Designing an antibody Fv against the sulfur carrier protein ThiS

The binder covers a largely hydrophobic patch of ThiS from Verrucomicrobiae: valine-bearing strands with a glutamate beside them, a short helix carrying an arginine, and the C-terminal tail, which ends in two glycines. None of these binders has been made or assayed, so all structures and outcomes here are computed predictions.

Target sequence: MQVTVNGTPTQFSGTSSTVAALLDFLGLAGKPVVVELNQRALFPRELASTPLAEGDVLELVQITAGG

Starting Fv: VH: EVQLVQSGAEVKKPGSSVKVSCKASGGIFIYYTFSWVRQAPGQGLEWMGGIIPILEIINYAQKFQGRVTITADESTSTAYMELSSLRSEDTAVYYCAREHIKGTEGYPYETSWGQGTLVTVSS VL: NFMLTQPHSVSESPGKTVTISCTRSSGSIGSNYVYWYQQRPGSAPTTVIYRNNNRPSGVPDRFSGSIDSSSNSASLTISGLKTEDEADYYCQSYQDNPFIMVFGGGTKLTVL

Modelled complex:
Amino acid sequence: MQVTVNGTPTQFSGTSSTVAALLDFLGLAGKPVVVELNQRALFPRELASTPLAEGDVLELVQITAGG
Amino acid sequence: EVQLVQSGAEVKKPGSSVKVSCKASGGIFIYYTFSWVRQAPGQGLEWMGGIIPILEIINYAQKFQGRVTITADESTSTAYMELSSLRSEDTAVYYCAREHIKGTEGYPYETSWGQGTLVTVSS
Amino acid sequence: NFMLTQPHSVSESPGKTVTISCTRSSGSIGSNYVYWYQQRPGSAPTTVIYRNNNRPSGVPDRFSGSIDSSSNSASLTISGLKTEDEADYYCQSYQDNPFIMVFGGGTKLTVL
Repeated sequence: MQVTVNGTPTQFSGTSSTVAALLDFLGLAGKPVVVELNQRALFPRELASTPLAEGDVLELVQITAGG
Repeated sequence: EVQLVQSGAEVKKPGSSVKVSCKASGGIFIYYTFSWVRQAPGQGLEWMGGIIPILEIINYAQKFQGRVTITADESTSTAYMELSSLRSEDTAVYYCAREHIKGTEGYPYETSWGQGTLVTVSS
Repeated sequence: NFMLTQPHSVSESPGKTVTISCTRSSGSIGSNYVYWYQQRPGSAPTTVIYRNNNRPSGVPDRFSGSIDSSSNSASLTISGLKTEDEADYYCQSYQDNPFIMVFGGGTKLTVL
């Protein structure tokens, strides 16, 4: 399955994988990351139950203090 | 334009609690971090704690741990700070402040401040 | 954890330039964004610099922010000083893990 992450096309295994699985694939599991799926912000409790679809667009914002 | 409006001044007795509200306008509420900062008369700015609503993260300054509770209500676009076991040295102006987590043309990363809420603790 | 140290007061004449320093006690000043706030008596703080060197809309370009890694400090520079610039100025940075605000002690600017 292909999704777009921060404007970059990303190949992700599995066609019914969750947002939480994508974060784990990207090495971001457990980090303070704001997830926006198709312009909708997701709470941490929604990540494991939110399925991804082909062509989904994600914006990921890691909260940091520095530039 | 005023983006953060705080509740009015309060006079409290020692040992009581106070809850200050901070109503946000403009932007999408959960896309901001909110901080509570106080300033005692003639003193500097002191951070008390903050909340990141979209991440469900709350952090407290060690000095206030156990006395302060910070909450947010998305449905009313309002952040709250409650300080318990009030003492005379808690007399201060209490500010809320917010910063957008993403920055946009209309809502950059700059910190916006509420007008402040004077809390006076007197016997 | 780190502290931010500012001079207690600075003064300068109208039309001149002043620089207010903000020195970080441990770790690098460049590791975390620095913000600058102006506070006039009886008023809430307002942001004059965010994320090291950016000006909010409506802040004059005579206000500038900079980072100096050699002195481990940030600076607010105000050129062409005006009497309305007389205020308290605070630097502020964030700490990661946990994400918290750290304020400098504040600097009173007097315009003579």

H: and L: mark the binder's heavy and light chains, and unprefixed residues belong to the target. Numbering is sequential along each chain. At the start, the heavy chain covers the strands and helix while the light chain lies along the tail. Each trial edits the incumbent, the best design so far, and is compared with it.

Trial 1. H:Lys102, in CDR-H3, forms a salt bridge with Glu36 and rests against Val61, while L:Asn97, in CDR-L3, has no lasting contact. What do H:Lys102Met and L:Asn97Gly do? Prediction: The modelled interaction gets weaker, and the starting design stays. Methionine lies against Val34, Glu36 and Val61, and glycine grazes Thr64 and Ala65. L:Pro98 reaches Ile63, but H:Ile101 leaves it, and L:Tyr33 loses its backbone hydrogen bond with Ala65. Either the missing salt bridge or a looser CDR-L3 could be responsible.

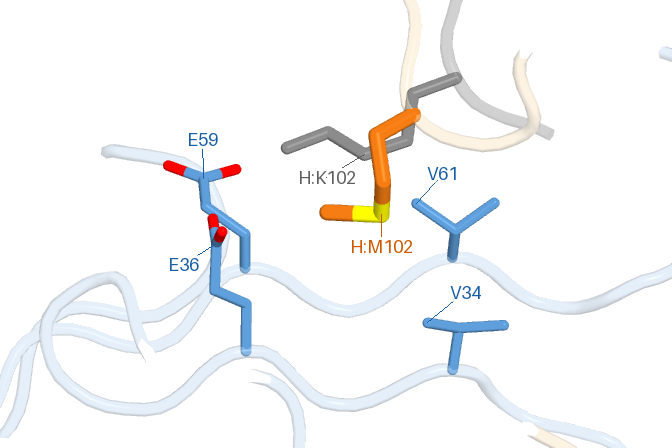
H:Lys102Met beside Val34, Glu36, Glu59 and Val61, with the old side chain gray, the new one orange and target residues blue. These views use one predicted model apiece and draw its polar contacts as dashes; some don't hold up in repeat predictions, and the text doesn't count them.

Trial 2. What if H:Lys102Met, again replacing the partner of Glu36, comes with H:Glu99Lys and L:Pro98Lys, at CDR3 positions without stable contacts? Prediction: The modelled interaction gets stronger, and all three edits carry forward. Methionine settles against Val34 and Val61, a reasonable match for a nonpolar side chain. H:Lys99 brushes Gly67, and L:Lys98 brushes Ala65 and Gly66. H:Glu56 gains a hydrogen bond to the Arg45 backbone and L:Tyr35 to the Gly67 backbone, though L:Tyr33 again loses its bond with Ala65. The lysines may suit the tail's terminal carboxylate, but no edit can be credited alone.

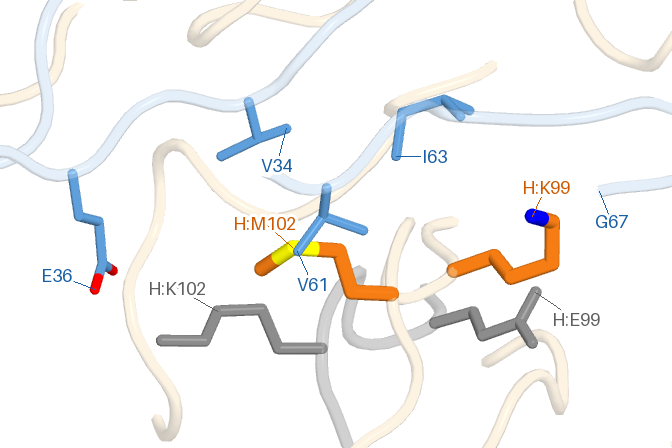
H:Lys102Met and H:Glu99Lys with Val34, Glu36, Val61, Ile63 and Gly67.

Trial 3. H:Met102 now touches Val34 and Val61, and L:Tyr94, in CDR-L3, lies along Gly66 and Gly67. How do H:Met102Lys and L:Tyr94Phe fare? Prediction: They weaken the modelled interaction and are dropped. Phenylalanine keeps the tail contacts, and lysine forms salt bridges with Glu36 and Glu59 but leaves the valines. H:Glu56 also loses its bond to the Arg45 backbone. Charge pairing may not repay the lost nonpolar packing, although the missing tyrosine hydroxyl could also matter.

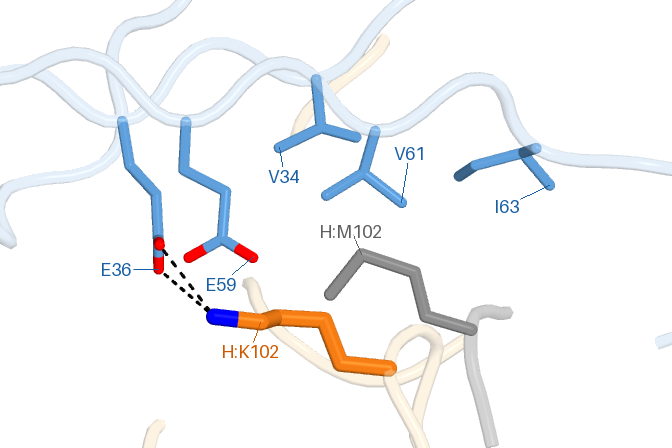
H:Met102Lys among Val34, Glu36, Glu59, Val61 and Ile63.

Trial 4. What follows from H:Lys99Gly and L:Asn32Ser, where the lysine skims Gly67 and the CDR-L1 asparagine sits against Gly66? Prediction: The modelled interaction becomes far weaker, and the incumbent stands. The variant cannot be placed reliably on the target. Glycine may loosen the base of CDR-H3, or serine may be too short to support the tail.

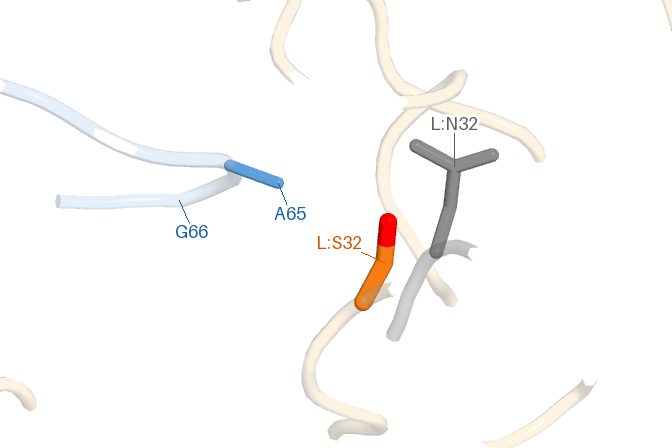
L:Asn32Ser near Ala65 and Gly66.

Trial 5. In CDR-L3, L:Asn97 now contacts Ala65 and L:Phe99 contacts Ile63. What comes of L:Asn97Leu with L:Phe99Val? Prediction: A far weaker modelled interaction rules the pair out. Leucine finds Pro32 and Ile63, but valine makes no lasting contact. H:Met102 slips off Val34, and H:Glu56 loses part of its hold on Arg45. Valine probably lacks the ring's reach, and leucine may shift how the binder sits.

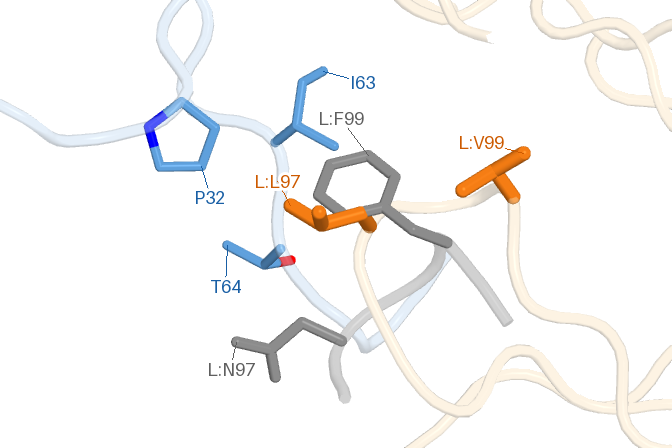
L:Asn97Leu and L:Phe99Val near Pro32, Ile63 and Thr64, with the old binder overlaid on the new pose.

Trial 6. L:Tyr33, in CDR-L1, rests on Gly67, and L:Phe99 on Ile63. What happens with L:Tyr33Arg and L:Phe99Tyr? Prediction: The modelled interaction weakens sharply, so neither edit stays. The new tyrosine still meets Ile63, whereas arginine only grazes Gly66. Losing a flat ring against the glycine tail is a plausible cause, though a hydroxyl beside nonpolar Ile63 may also cost something.

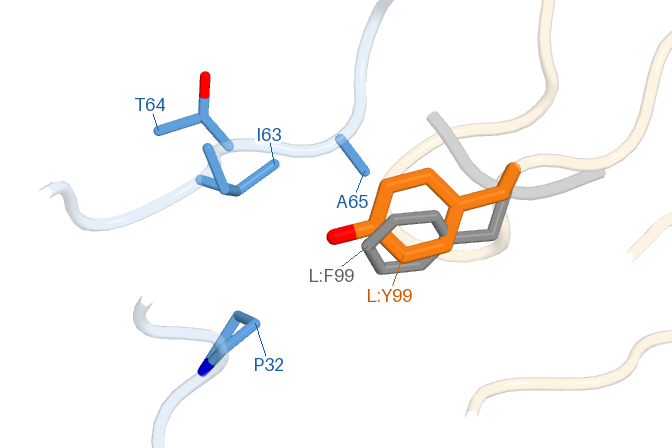
L:Phe99Tyr with Pro32, Ile63, Thr64 and Ala65.

Trial 7. What about H:Leu55Val and H:Ile101Trp, given that the CDR-H2 leucine nestles among Pro32, Val33, Val34 and Ile63, and the CDR-H3 isoleucine also meets Ile63? Prediction: The modelled interaction gets much weaker, and both edits are discarded. No dependable binding arrangement emerges. All these side chains are hydrophobic, so shape is the likely problem: valine may leave a gap, and tryptophan may crowd its neighbours.

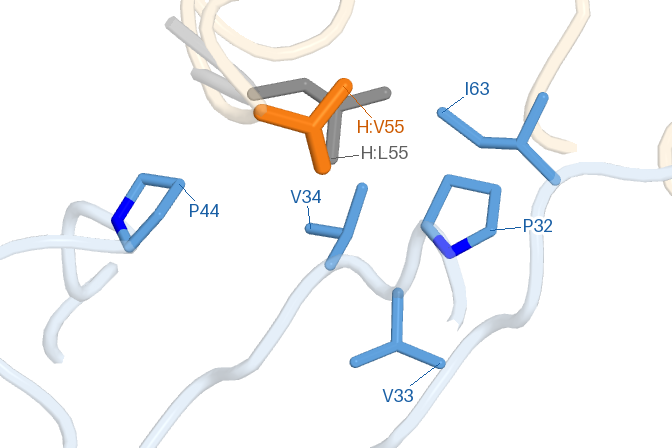
H:Leu55Val amid Pro32, Val33, Val34, Pro44 and Ile63.

Trial 8. H:Glu56, in CDR-H2, lies against Phe43, Pro44 and Arg45, pairing with the arginine's charge and hydrogen bonding to its backbone. L:Asn97 touches Ala65. What do H:Glu56Phe and L:Asn97Thr bring? Prediction: The incumbent remains, as the modelled interaction turns far weaker. The variant's position is uncertain. Phenylalanine cannot supply the polar bonds to Arg45, which may explain the loss, but threonine's share is unknown.

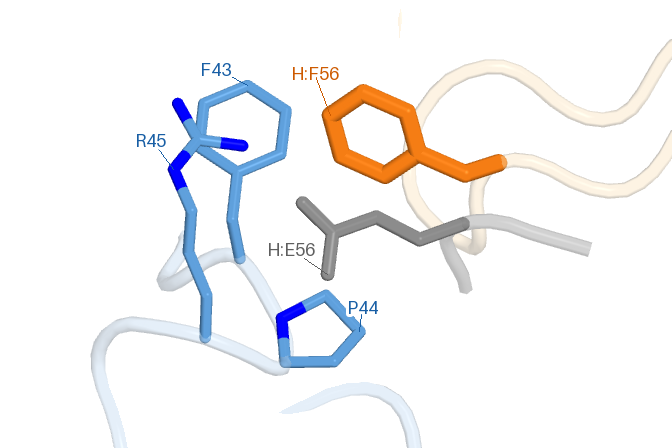
H:Glu56Phe beside Phe43, Pro44 and Arg45.

Trial 9. H:Lys99 and H:Tyr109, both in CDR-H3, lightly touch Gly67, and L:Tyr94 lines Gly66 and Gly67. How does the design respond to H:Lys99Glu, H:Tyr109His and L:Tyr94Glu? Prediction: Its modelled interaction gets far weaker, and the edits are set aside. There is no trustworthy complex to inspect. The added acids may repel the target's terminal carboxylate, and the tail also loses an aromatic surface.

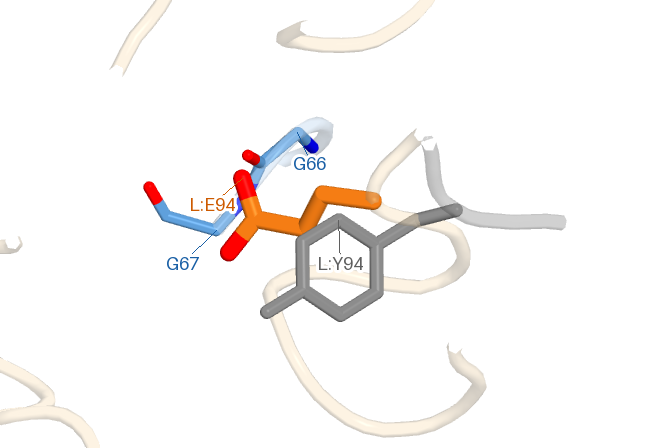
L:Tyr94Glu by Gly66 and Gly67, with the variant overlaid on the earlier design's pose.

Trial 10. Gly67 rests against L:Tyr33 and takes a hydrogen bond to its backbone from L:Arg51, in CDR-L2. What is the effect of L:Tyr33Ile and L:Arg51Pro? Prediction: The modelled interaction weakens, leaving the incumbent in place. Isoleucine just reaches Ala65, proline has no stable contact, and L:Tyr35 loses its bond to Gly67. New packing of H:Tyr31 on Glu36 and L:Tyr94 on Ala65 apparently cannot offset releasing the tail's tip.

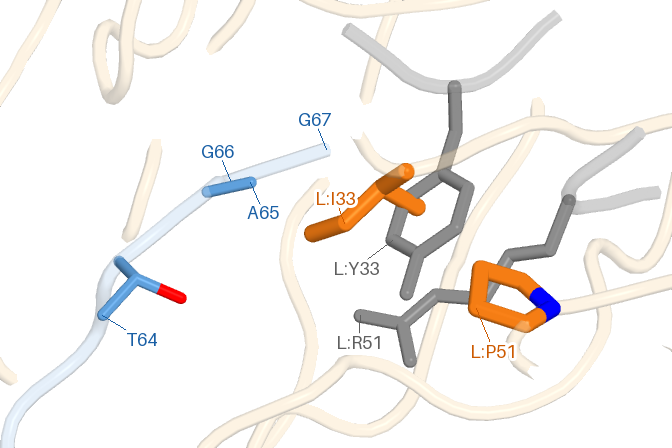
L:Tyr33Ile and L:Arg51Pro along Thr64, Ala65, Gly66 and Gly67.

Trial 11. What if H:Glu56Asp shortens the partner of Arg45, while L:Ser31Trp enlarges a CDR-L1 residue with no regular contact? Prediction: The result is a much weaker modelled interaction, and neither edit is kept. The binder finds no convincing placement. Aspartate preserves the charge, so reach may matter here, but the bulky tryptophan could equally be at fault.

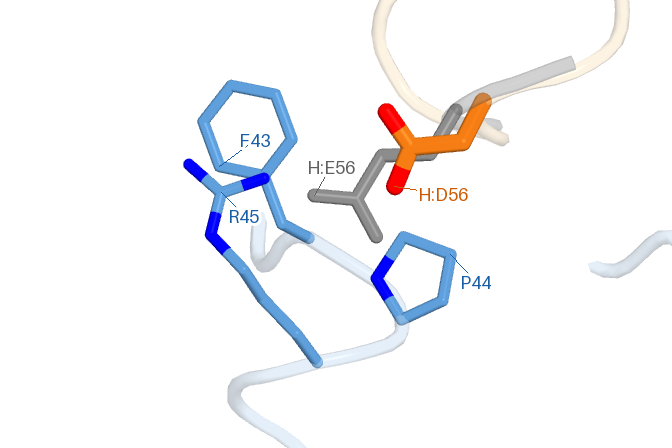
H:Glu56Asp next to Phe43, Pro44 and Arg45.

Trial 12. H:Met102 sits on Val34 and Val61, while H:Gly106, further along CDR-H3, has no settled contact. Where do H:Met102Lys and H:Gly106Ser lead? Prediction: The modelled interaction gets weaker, and the incumbent holds. Lysine forms a salt bridge with Glu36 and touches Val61, while serine stays off the target. H:Ile54 gains Ala41 and H:Ile101 gains Val34, but H:Glu56 loses its bond to the Arg45 backbone, as in trial 3. The repetition suggests that methionine suits this incumbent better, although neither trial isolates it.

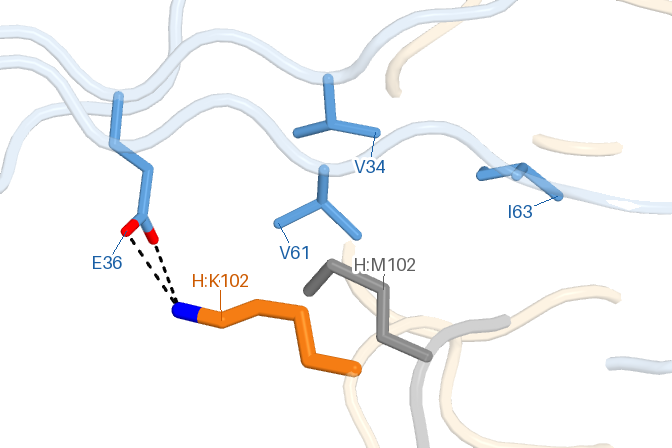
H:Met102Lys with Val34, Glu36, Val61 and Ile63.

Trial 13. Neither H:Gly106 nor L:Asn53, in CDR-L2, touches the target consistently. What do H:Gly106Asp and L:Asn53Ser do? Prediction: The modelled interaction grows stronger, and this variant becomes the incumbent. Neither new residue engages the target, but L:Lys98 gains a backbone-to-backbone hydrogen bond with Gly66. An indirect effect on loop shape is possible.

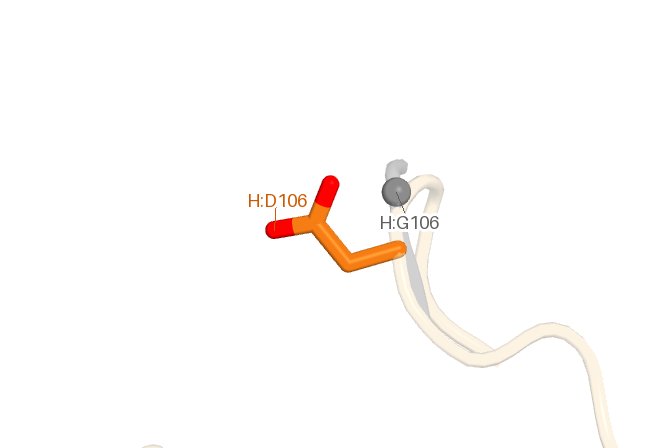
H:Gly106Asp, with no target residue near enough to show.

Trial 14. H:Thr33, in CDR-H1, and H:Tyr109 have no persistent contact in this incumbent. How do H:Thr33Asp and H:Tyr109Pro turn out? Prediction: Together they strengthen the modelled interaction, and both carry forward. Neither gains a contact, so the interface offers no explanation. Proline might stiffen CDR-H3 in a useful shape.

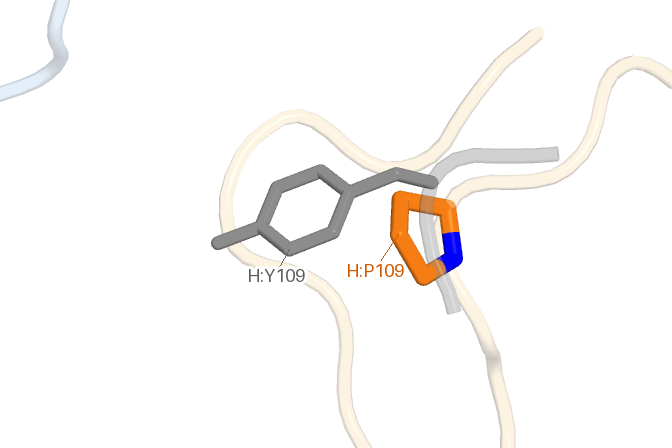
H:Tyr109Pro, with no target residue within drawing range.

Trial 15. H:Ile54, in CDR-H2, touches Val34 and Phe43, L:Arg51 bonds to the Gly67 backbone, and L:Phe99 covers Ile63 and Ala65. What results from H:Ile54Arg, L:Arg51Ser and L:Phe99Ile? Prediction: The modelled interaction is far weaker, and all three are rejected. The complex is too uncertain to assign contacts. A charge on the hydrophobic patch, a shorter hydrogen bond donor and a missing ring could each contribute.

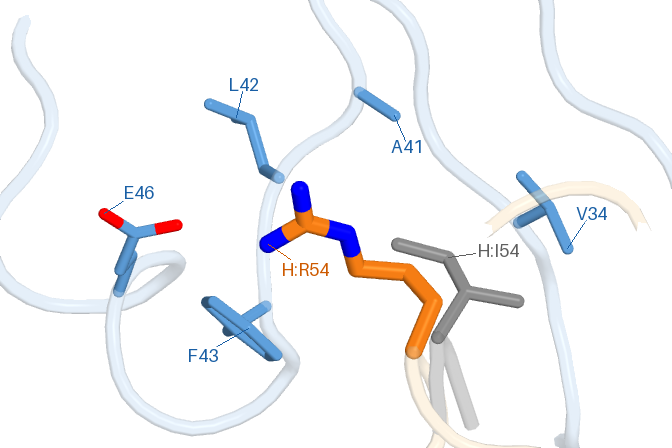
H:Ile54Arg near Val34, Ala41, Leu42, Phe43 and Glu46.

Trial 16. H:Tyr31, in CDR-H1, meets Val34 and Ala41 and hydrogen bonds to Glu36. H:Leu55 contacts Pro32, Val33 and Ile63, and H:Glu56 holds Arg45. What happens with H:Tyr31Glu, H:Leu55Tyr and H:Glu56Met? Prediction: The modelled interaction weakens greatly, and the incumbent is unchanged. No reliable pose is found. Glutamate may repel Glu36, tyrosine may overfill the leucine's space, and methionine cannot form a salt bridge.

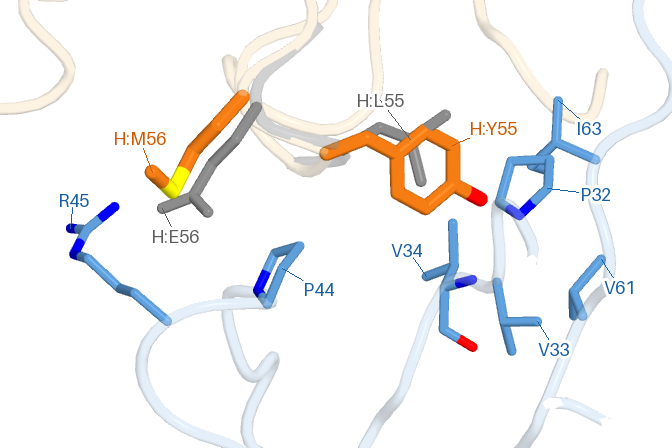
H:Leu55Tyr and H:Glu56Met near Pro32, Val33, Val34, Pro44, Arg45 and Ile63, with the variant overlaid on the earlier design's pose.

The best design comes from trial 14, and its modelled interaction is far stronger than that of the start, with a confidently predicted interface. It carries H:Thr33Asp, H:Glu99Lys, H:Lys102Met, H:Gly106Asp, H:Tyr109Pro, L:Asn53Ser and L:Pro98Lys.

Final Fv: VH: EVQLVQSGAEVKKPGSSVKVSCKASGGIFIYYDFSWVRQAPGQGLEWMGGIIPILEIINYAQKFQGRVTITADESTSTAYMELSSLRSEDTAVYYCARKHIMGTEDYPPETSWGQGTLVTVSS VL: NFMLTQPHSVSESPGKTVTISCTRSSGSIGSNYVYWYQQRPGSAPTTVIYRNSNRPSGVPDRFSGSIDSSSNSASLTISGLKTEDEADYYCQSYQDNKFIMVFGGGTKLTVL

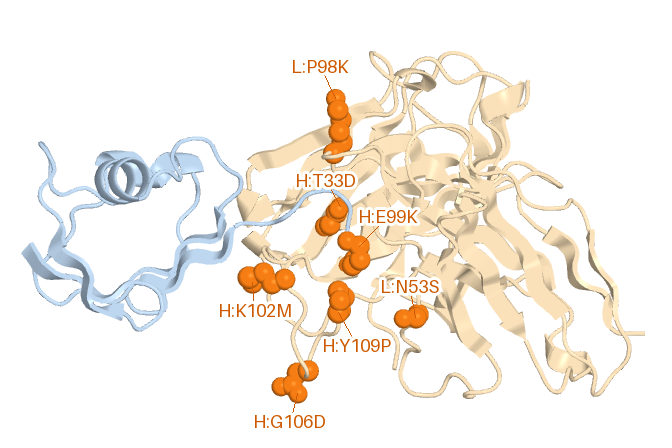
The final complex, with the target pale blue, the binder pale orange and side chains that differ from the start as orange spheres.

What does this target want from a binder? Every trial combines edits, so preferences at single positions are inferences. Over the hydrophobic patch, the predictions favor closely fitting nonpolar side chains: H:Ile54 on Val34 and Phe43, and H:Leu55, H:Ile101 and L:Phe99 around Ile63. H:Met102 on Val34 and Val61 is favored alongside H:Lys99 and L:Lys98, though not in its pairing with L:Asn97Gly. At the polar edges, they favor H:Tyr31 for Glu36 and the full-length acid H:Glu56 for Arg45.

The terminal glycines offer only backbone. There the predictions favor packing from L:Asn32 and the rings of L:Tyr33 and L:Tyr94, with hydrogen bonds from L:Tyr35, L:Arg51 and the backbones of L:Tyr33 and L:Lys98. They disfavor resizing or charging the residues at H:54, H:55 and H:101, removing rings along the tail, and putting acids directly against its tip. Every predicted gain includes edits at loop positions that had no stable target contact, which makes such positions worth exploring while the main contacts are preserved.